Designing a minibinder against a diatom COQ10 START domain protein

The target was a coenzyme Q-binding protein COQ10 START domain-containing protein from diatoms (Bacillariophyta), possibly just one domain of it. The binder was a 67-residue minibinder. All structures here were computed, and every binding outcome was judged from a predicted interface rather than measured.

Target sequence: MSRHNISHRTVINAPVDRVWSEIIDLPAWKEWNRWTTLEVVEEQDVAKKPSTGAKGKLRASYKGDGKWETFDFTFGTVNNEDRVLTWTGKVGGGLLFSGVHTMRLEQVGAIDELDAMSSSSRTILIHEERFGGLLPRLGLGLPYKQLKRNYLQMNQSLKKYVEDSIVSCAVDAQR

Starting binder: SPSEEDKEELKDILKERFGLTDEEVAAVLSASDDDDDDDDDDEEEDKAASAFPMIVRKVNASKAASQ

Predicted complex (target, then binder):
């Protein structure tokens, strides 16, 4: 059991499928995410969407300052119906370190029942990581407090990115 | 303290399985201390945050040699 596990819930004032479309658009992450990018290269092309079991390179900037460190990762669950995305990083086969990262979306159903097409729809982003291995158990290897702050900032940045785009559409539609 | 056994196990694994030197092991054990000396300035890169890339490099080098 690691005491450094991270869990954040963030309300995004947008339809769940709009938020999901941004999460699974891997090349677009750089537009809102200053801390992490995920890249999968399959044969000769960069993958645009996650797929279960795909392996790739995770790039992390702990200060969000353009200084990147690169690590191997593997996508786990990629479920478009349930809007669950997970990916895993391991060091020493998990003996030294493992991290299972999750982004999961929930639609606020009571708000959506009357206005399925409404821009007032709301999404709950659940953003978590569970750590394992000797390094996290001892509080070593990673800046866990900084990561906790970074993941909240990631959520806020995605929230702003998506919500700003919806406001722009609403303004245009009123013409 | 209960973590002393885990710390000794970590030292042994790093040295015996992954070939880290005593100096590199000491760097791992001093990284991410709770003292949180955050030098937000133009100082050199945060040493606590940099231990993980060194660990990954050493583990990957050992993995490649065993393939």
């Amino acid at each position: 059991m690691s005491r450094h596990n991270i869990s954040h819930r963030t309300v995004i004032n947008a339809p769940v499928d709009r938020v999901w479309s941004e999460i699974i658009d891997l090349p677009a992450w750089k537009e809102w995410n200053r801390w992490t990018t995920l890249e999968v290269v399959e044969e000769q092309d960069v993958a645009k969407k996650p797929s279960t079991g795909a392996k790739g390179k995770l790039r992390a900037s702990y200060k969000g300052d353009g200084k990147w460190e690169t690590f191997d990762f593997t996508f786990g669950t990629v479920n478009n119906e349930d809007r669950v995305l997970t990916w895993t990083g391991k060091v020493g086969g998990g003996l030294l370190f493992s991290g299972v990262h999750t982004m999961r979306l929930e639609q606020v159903g009571a708000i959506d029942e009357l206005d399925a097409m409404s821009s007032s729809s709301r999404t709950i982003l659940i953003h978590e990581e569970r750590f394992g291995g000797l390094l996290p158990r001892l509080g070593l290897g990673l800046p866990y407090k900084q990561l906790k702050r970074n993941y909240l900032q990631m959520n806020q940045s995605l929230k702003k990115y998506v919500e700003d785009s919806i406001v722009s559409c609403a303004v245009d539609a009123q013409r | 303290s209960p973590s002393e056994e885990d710390k000794e196990e970590l030292k042994d694994i790093l040295k015996e399985r992954f070939g880290l030197t005593d100096e590199e092991v000491a760097a791992v054990l001093s990284a991410s201390d709770d003292d949180d000396d955050d030098d937000d300035d133009d100082e050199e890169e945060d040493k606590a945050a940099s231990a993980f890339p060194m660990i990954v490099r050493k583990v990957n080098a050992s993995k490649a040699a065993s393939q």

The target's site combined a hydrophobic surface (F71, V91, L95, L96, F97, L134, L135, L138), a loop running from G139 to P143, and charged residues such as E69, R137 and R149. The binder's first helix lay along the target's leucines, and its third presented F52, V56 and V59 around the target's V91. Each round made several swaps in the incumbent, the best binder so far.

1. The swaps were S to V at position 32, K to R at 47 and I to V at 55. S32 hydrogen-bonded to the target's L142 backbone, K47 had no consistent partner, and I55 rested on the target's L135. Incorporating them was predicted to reduce affinity. The variant could not be placed reliably. Losing the serine hydroxyl may have mattered, but no swap was isolated.

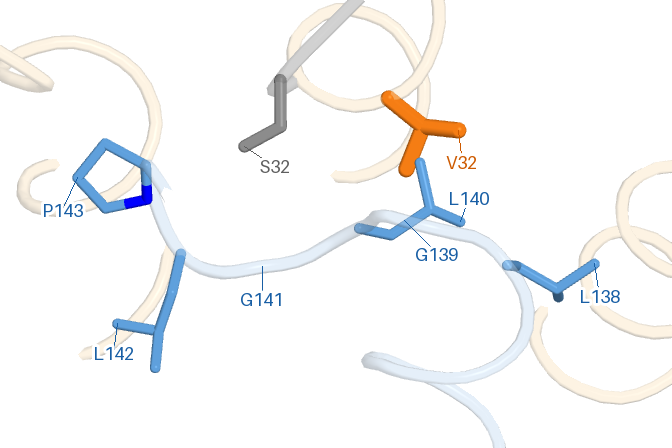
S to V at 32 near target G141 and L142, overlaid on the earlier pose, with the old side chain gray, the new one orange and target residues blue. The close-ups each come from a single predicted structure, whose polar contacts are dashed; some don't hold up in repeat predictions, and the text doesn't count them.

2. Next came A to E at position 31 and P to D at 53. A31 grazed the target's L140, and P53 leaned on its E69. The variant was predicted to bind less strongly than the incumbent. E31 found no lasting partner, while D53 put a negative charge beside the target's E69. That repulsion plausibly outweighed new salt bridges to the target's R149 and K63.

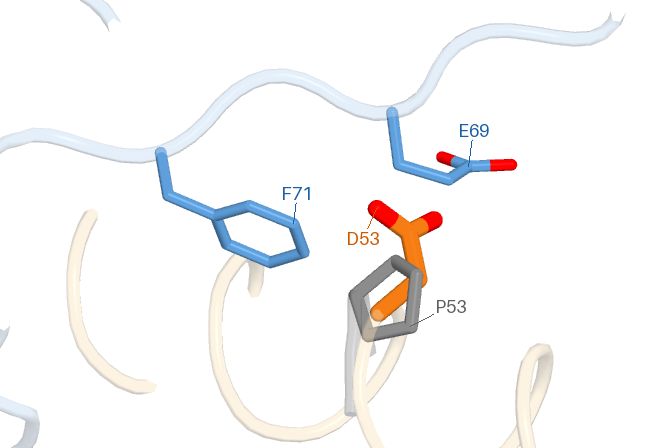
P to D at 53, with target E69 and F71.

3. This round swapped R to M at position 17, V to E at 28 and S to I at 32. R17 brushed the target's L95, V28 brushed its L135 and L140, and S32 bonded to its backbone. Predicted affinity was far lower than the incumbent's. No dependable pose emerged. A carboxylate among leucines is costly to strip of water, and the serine was gone again, so either could have contributed.

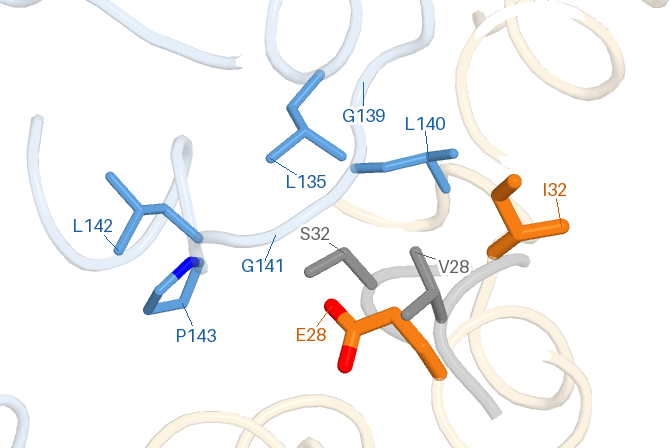
S to I at 32 and V to E at 28, overlaid on the earlier pose, near target L135, L140 and L142.

4. The swaps were D to P at position 40, which had no regular contact, and P to M at 53, which sat against the target's E69. Incorporating them was predicted to leave affinity about the same, so the incumbent stayed. P40 met the target's K145, and M53 reached its F71 as well as E69. The binder's F52 lost a backbone hydrogen bond to the target's G141, so gains and losses may have cancelled.

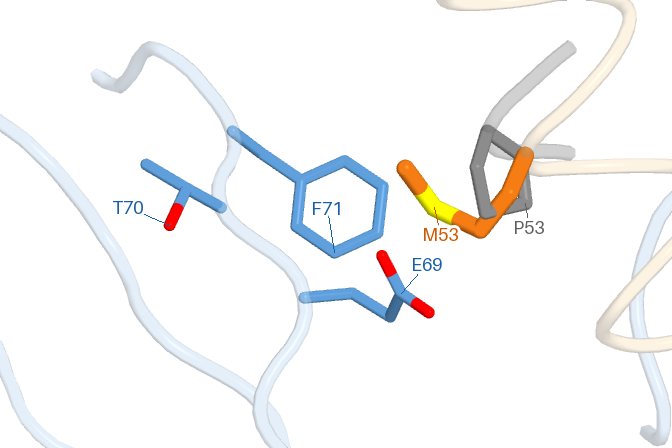
P to M at 53, with target E69 and F71.

5. The first helix took E to L at position 9 and L to M at 10. Both old residues touched the target's L134, and L10 also met its L135 and L138. The variant was modelled as binding less strongly than the incumbent. Both replacements kept the same partners, so the contacts did not explain the drop.

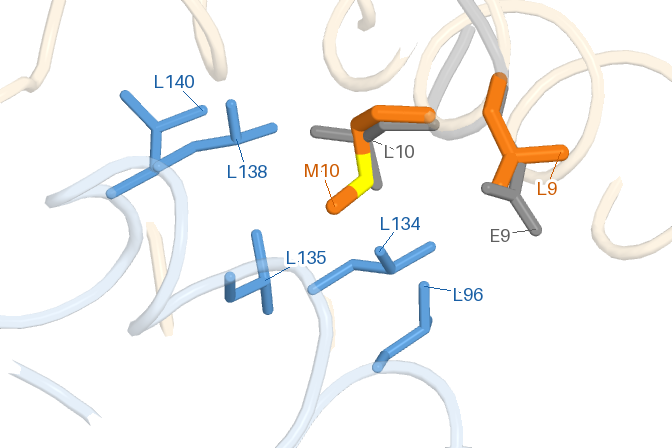
L to M at 10 and E to L at 9, with target L134, L135 and L138.

6. Here it was S to W at position 3 and V to L at 28. S3 had skimmed the target's L138, and V28 its L135 and L140. Compared with the incumbent's, predicted affinity was lower. W3 lay against the target's R3 and L138. L28 settled on the target's L135, but the binder's I55 lost that same partner and F52 lost its backbone bond. The extra bulk perhaps displaced existing packing.

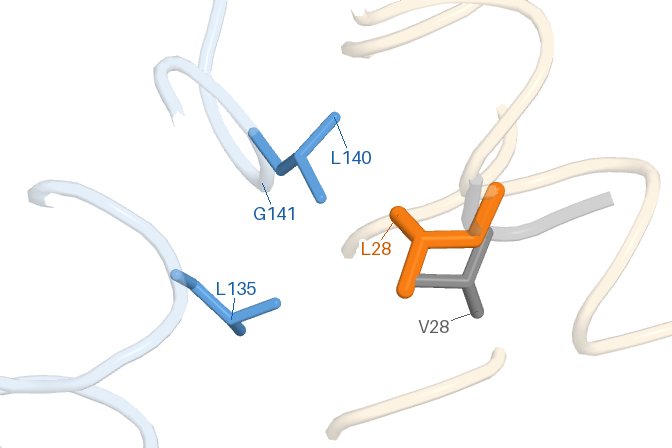
V to L at 28, with target L135, L140 and G141.

7. This round combined K to D at position 7, D to K at 39 and F to Y at 52. K7 lay on the target's L138, D39 had no stable partner, and F52 nestled among the target's F71, V91, F97, G141 and L142. Incorporating these swaps was predicted to reduce affinity sharply. The pose became uncertain. A hydroxyl in that greasy pocket was a reasonable suspect, as was a short acid beside the target's leucine.

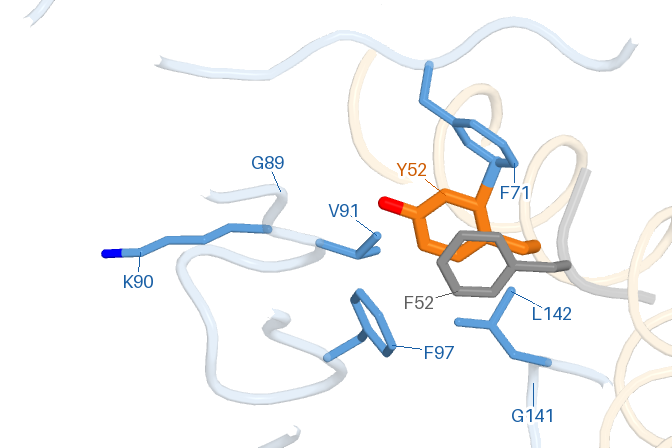
F to Y at 52, with target F71, V91, F97 and L142.

8. The swaps were K to A at position 7, A to L at 31 and F to W at 52. K7 rested on the target's L138, A31 grazed its L140, and F52 filled the pocket. The variant was expected to bind less strongly than the incumbent. A7 hardly reached the target's L138, and L31 met its G141. W52 touched the target's L135 and hydrogen-bonded to its G141 backbone, but no longer packed against F71, V91, F97 or L142. The indole was probably too large to seat there.

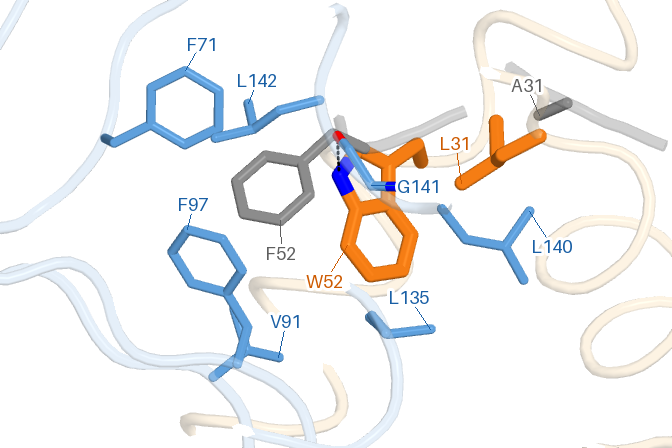
F to W at 52 and A to L at 31, with target F71, V91, F97, L135 and G141.

9. Next were L to R at position 29, in slight contact with the target's L140, and D to A at 39, which had no settled partner. Predicted affinity fell below the incumbent's. Neither new residue engaged the target consistently. The contacts said little, though the leucine may have supported the binder's own fold.

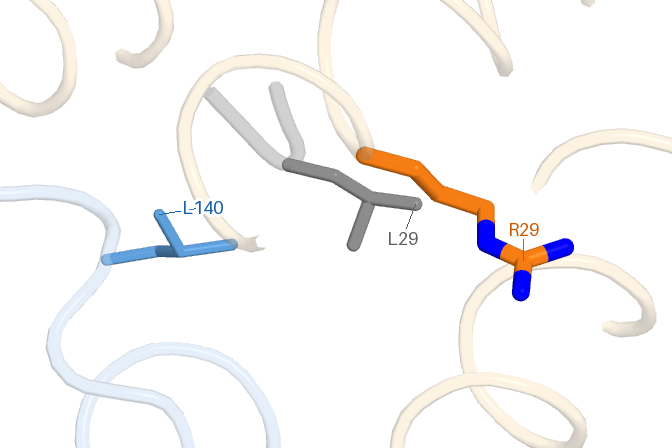
L to R at 29, with target L140.

10. This round swapped F to Y at position 18, A to H at 49 and K to P at 58. F18 sat on the target's L96, A49 brushed its Y62 and P143, and K58 had no persistent contact. Incorporating them was predicted to cut affinity greatly. No trustworthy pose was found. Proline lacks the amide hydrogen a helix needs, so P58 may have distorted the third helix, though H49 could also have contributed.

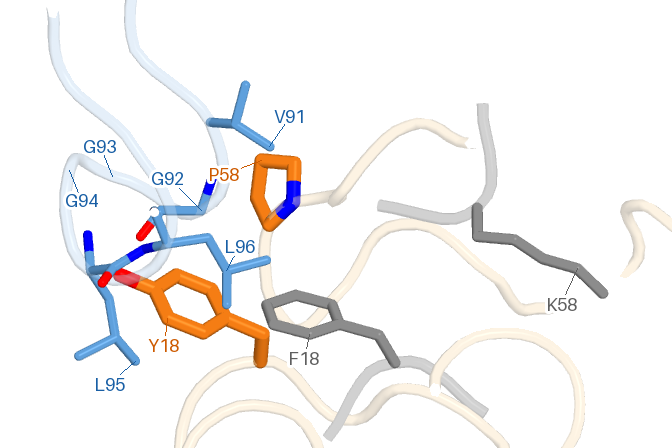
F to Y at 18 and K to P at 58, overlaid on the earlier pose, near target V91, L95 and L96.

11. The swaps were F to Y at position 18, D to P at 33 and P to M at 53. F18 touched the target's L96, D33 had no steady partner, and P53 touched the target's E69. The variant was predicted to bind far more strongly and became the incumbent, carrying all three forward. Y18 kept its partner, M53 added the target's F71, and P33 lay against the target's P143 and Y144. The binder's E45 engaged the target's P143 and Q146, while F52 lost its backbone bond. Since M53 had featured in a neutral round, P33 was the likelier contributor, perhaps by stiffening the loop, but it was not isolated.

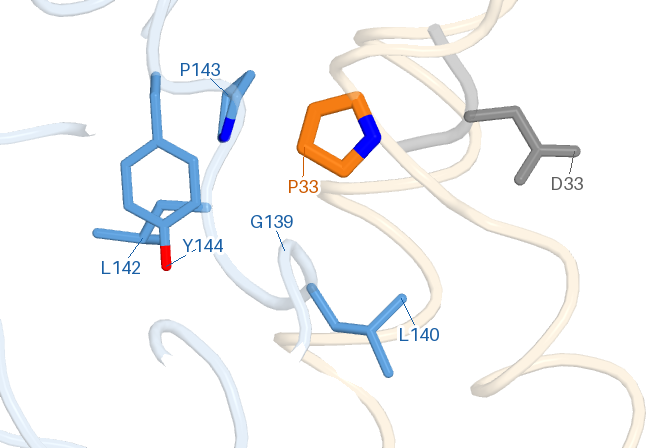
D to P at 33, with target P143 and Y144.

12. Then came A to I at position 48, which skimmed the target's G141, and K to R at 63, which formed a salt bridge with the target's D72. Predicted affinity was about the same, and the incumbent stayed. R63 kept the bridge and I48 met the target's L142 and P143. The binder's E45 lost its hydrogen bond to the target's Q146 backbone, possibly offsetting that packing.

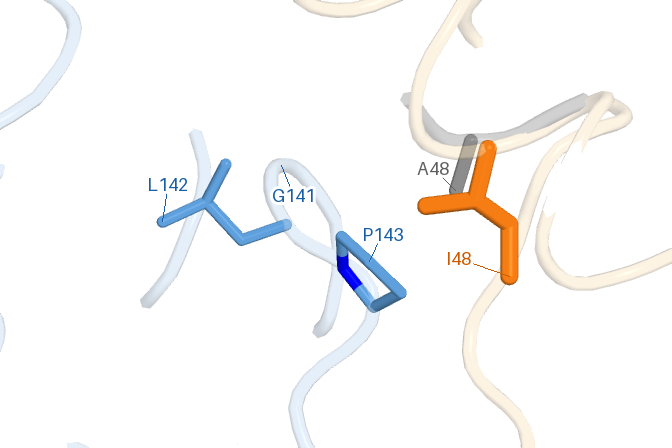
A to I at 48, with target G141, L142 and P143.

13. The swaps were E to Q at position 45 and I to V at 55. E45 lay on the target's P143 and Q146, bonded to the Q146 backbone and paired with R149; I55 touched the target's L135. Incorporating them was predicted to boost affinity, and both passed into the new incumbent. Q45 hydrogen-bonded to the target's backbone at Y144, K145 and Q146, and the binder's D42 took over the salt bridge. V55 only grazed the target's V91 and L96. Glutamine seemed the likelier cause, because its amide can both donate and accept hydrogen bonds, whereas a carboxylate only accepts.

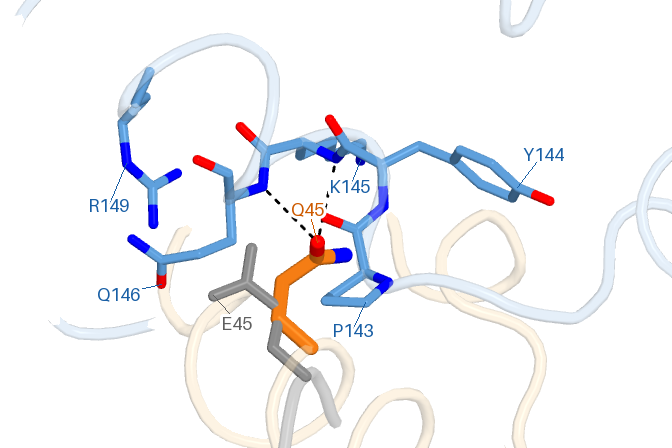
E to Q at 45, with target Y144, K145, Q146 and R149.

14. This round made I to F at position 13 and D to N at 34. I13 rested on the target's L95, while D34 paired with its R3 and hydrogen-bonded to its H4. The variant was modelled as binding less strongly than the incumbent. F13 added the target's L96, but the binder's D6 and K7 lost contacts, and N34 merely brushed the target's K145. The ring may have shifted the first helix, and the neutral amide could not keep the salt bridge.

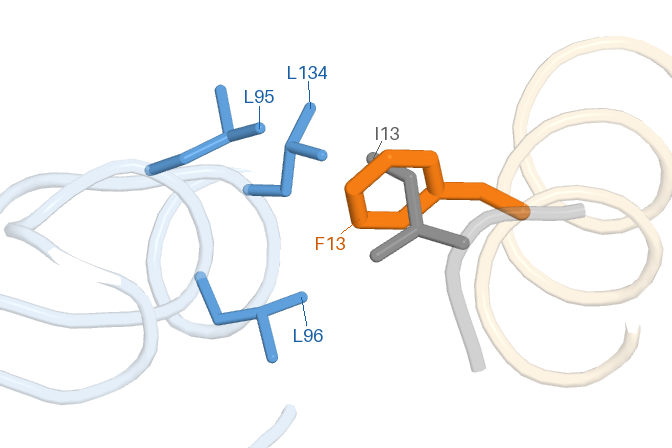
I to F at 13, with target L95, L96 and L134.

15. The swaps were Q to E at position 45 and A to S at 48. Q45 held the target's backbone from Y144 to Q146, and A48 skimmed its G141 to P143. Predicted affinity was lower than the incumbent's. S48 bonded to the target's G141 backbone. E45 reclaimed the target's R149 from the binder's D42 but made none of the glutamine's backbone bonds. That supported the case for the amide, although the serine could have shared the blame.

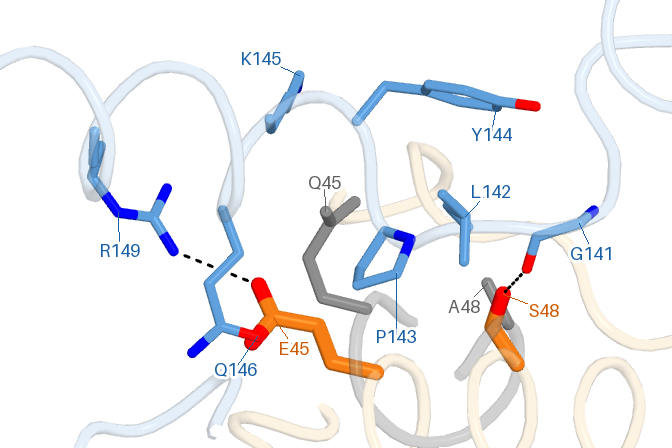
Q to E at 45 and A to S at 48, with target G141, Y144, K145, Q146 and R149.

16. Next were A to S at position 48 and A to H at 49. A48 lightly touched the target's G141 to P143, and A49 fitted against its Y62 and P143. Incorporating them was predicted to reduce affinity steeply. S48 made only glancing contact, and H49 kept the target's Y62 but not P143. The binder's P33 and Q45 lost their hold on the target's Y144, and D42 lost its salt bridge. Histidine's bulk may have pushed the helix away from the target's loop.

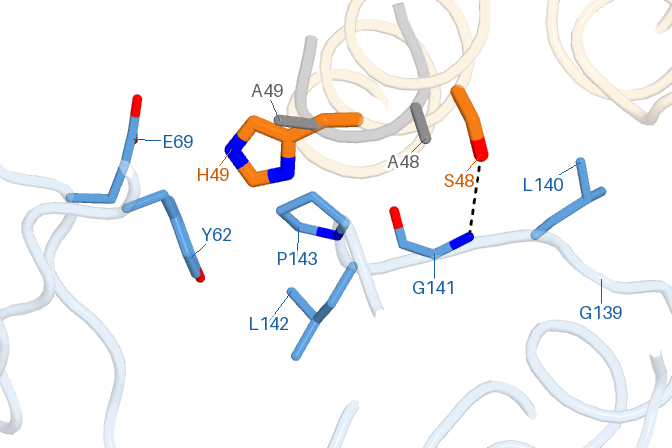
A to H at 49 and A to S at 48, with target Y62, G141 and P143.

17. This round swapped D to L at position 6, A to H at 49 and K to E at 63. D6 touched the target's L134 and L138 and paired with its R137; A49 met its Y62 and P143; the binder's K63 grazed the target's D72. The variant was predicted to bind less strongly than the incumbent. L6 lay on the target's R137 and L138 without a salt bridge, H49 met its Y62 and E69, and E63 brushed its G92 and G93. The binder's P33, D42 and Q45 suffered the same losses as in round 16, again suggesting crowding.

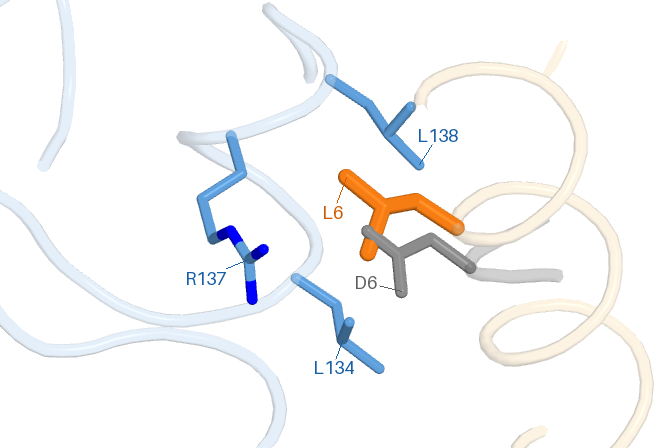
D to L at 6, with target L134, R137 and L138.

18. The swaps were D to L at position 6, S to V at 32 and D to E at 46. D6 paired with the target's R137, S32 now only skimmed its G139 and L140, and D46 paired with the target's K63. Predicted affinity was far lower than the incumbent's. Both salt bridges vanished, and V32 settled on the target's L138 and L140. The binder's P33, D42 and Q45 lost the same contacts again, so that disruption did not require H49. The lost charge pairs and a shifted binder loop could both have contributed.

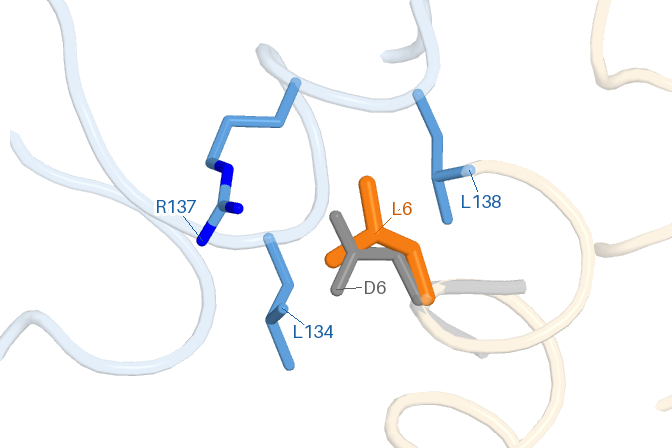
D to L at 6, with target L134, R137 and L138.

The best design came from round 13 and carried Y18, P33, Q45, M53 and V55. It was predicted to bind far better than the start, with a confidently modelled interface.

Final binder: SPSEEDKEELKDILKERYGLTDEEVAAVLSASPDDDDDDDDDEEQDKAASAFMMVVRKVNASKAASQ

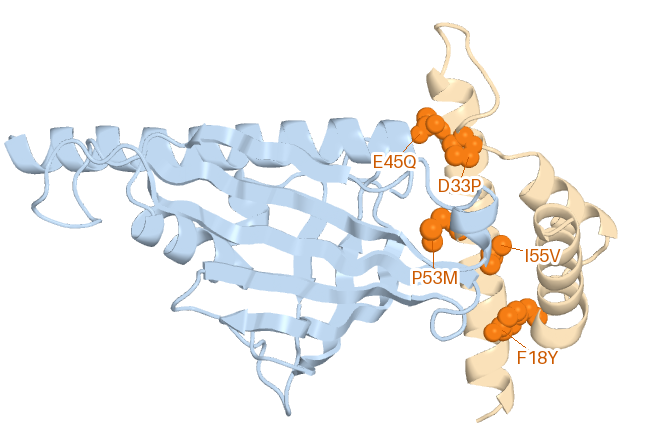
The final complex, with the target pale blue, the binder pale orange and side chains that differ from the start shown as orange spheres.

For this target, the predictions favored a hydrophobic core. The binder's F52 filled the pocket at the target's F71, V91 and F97, supported by uncharged M53, V56 and V59. The binder's L10, I13, L14 and an aromatic ring at 18 covered the target's leucines. Along the target's P143 to Q146, the favored residues were proline at binder position 33, glutamine at 45 and a small alanine at 49. Around the edge, the binder's aspartates at 6, 34, 41, 42 and 46 paired with the target's R137, R3, K145, R149 and K63, respectively.

The predictions disfavored variants with tyrosine or tryptophan at binder position 52, an acid at 53, histidine at 49, serine at 48, valine or isoleucine at 32, or proline at 58, and those giving up the salt bridges at 6, 34 or 46. Every swap came with others, so these remained inferences about individual positions.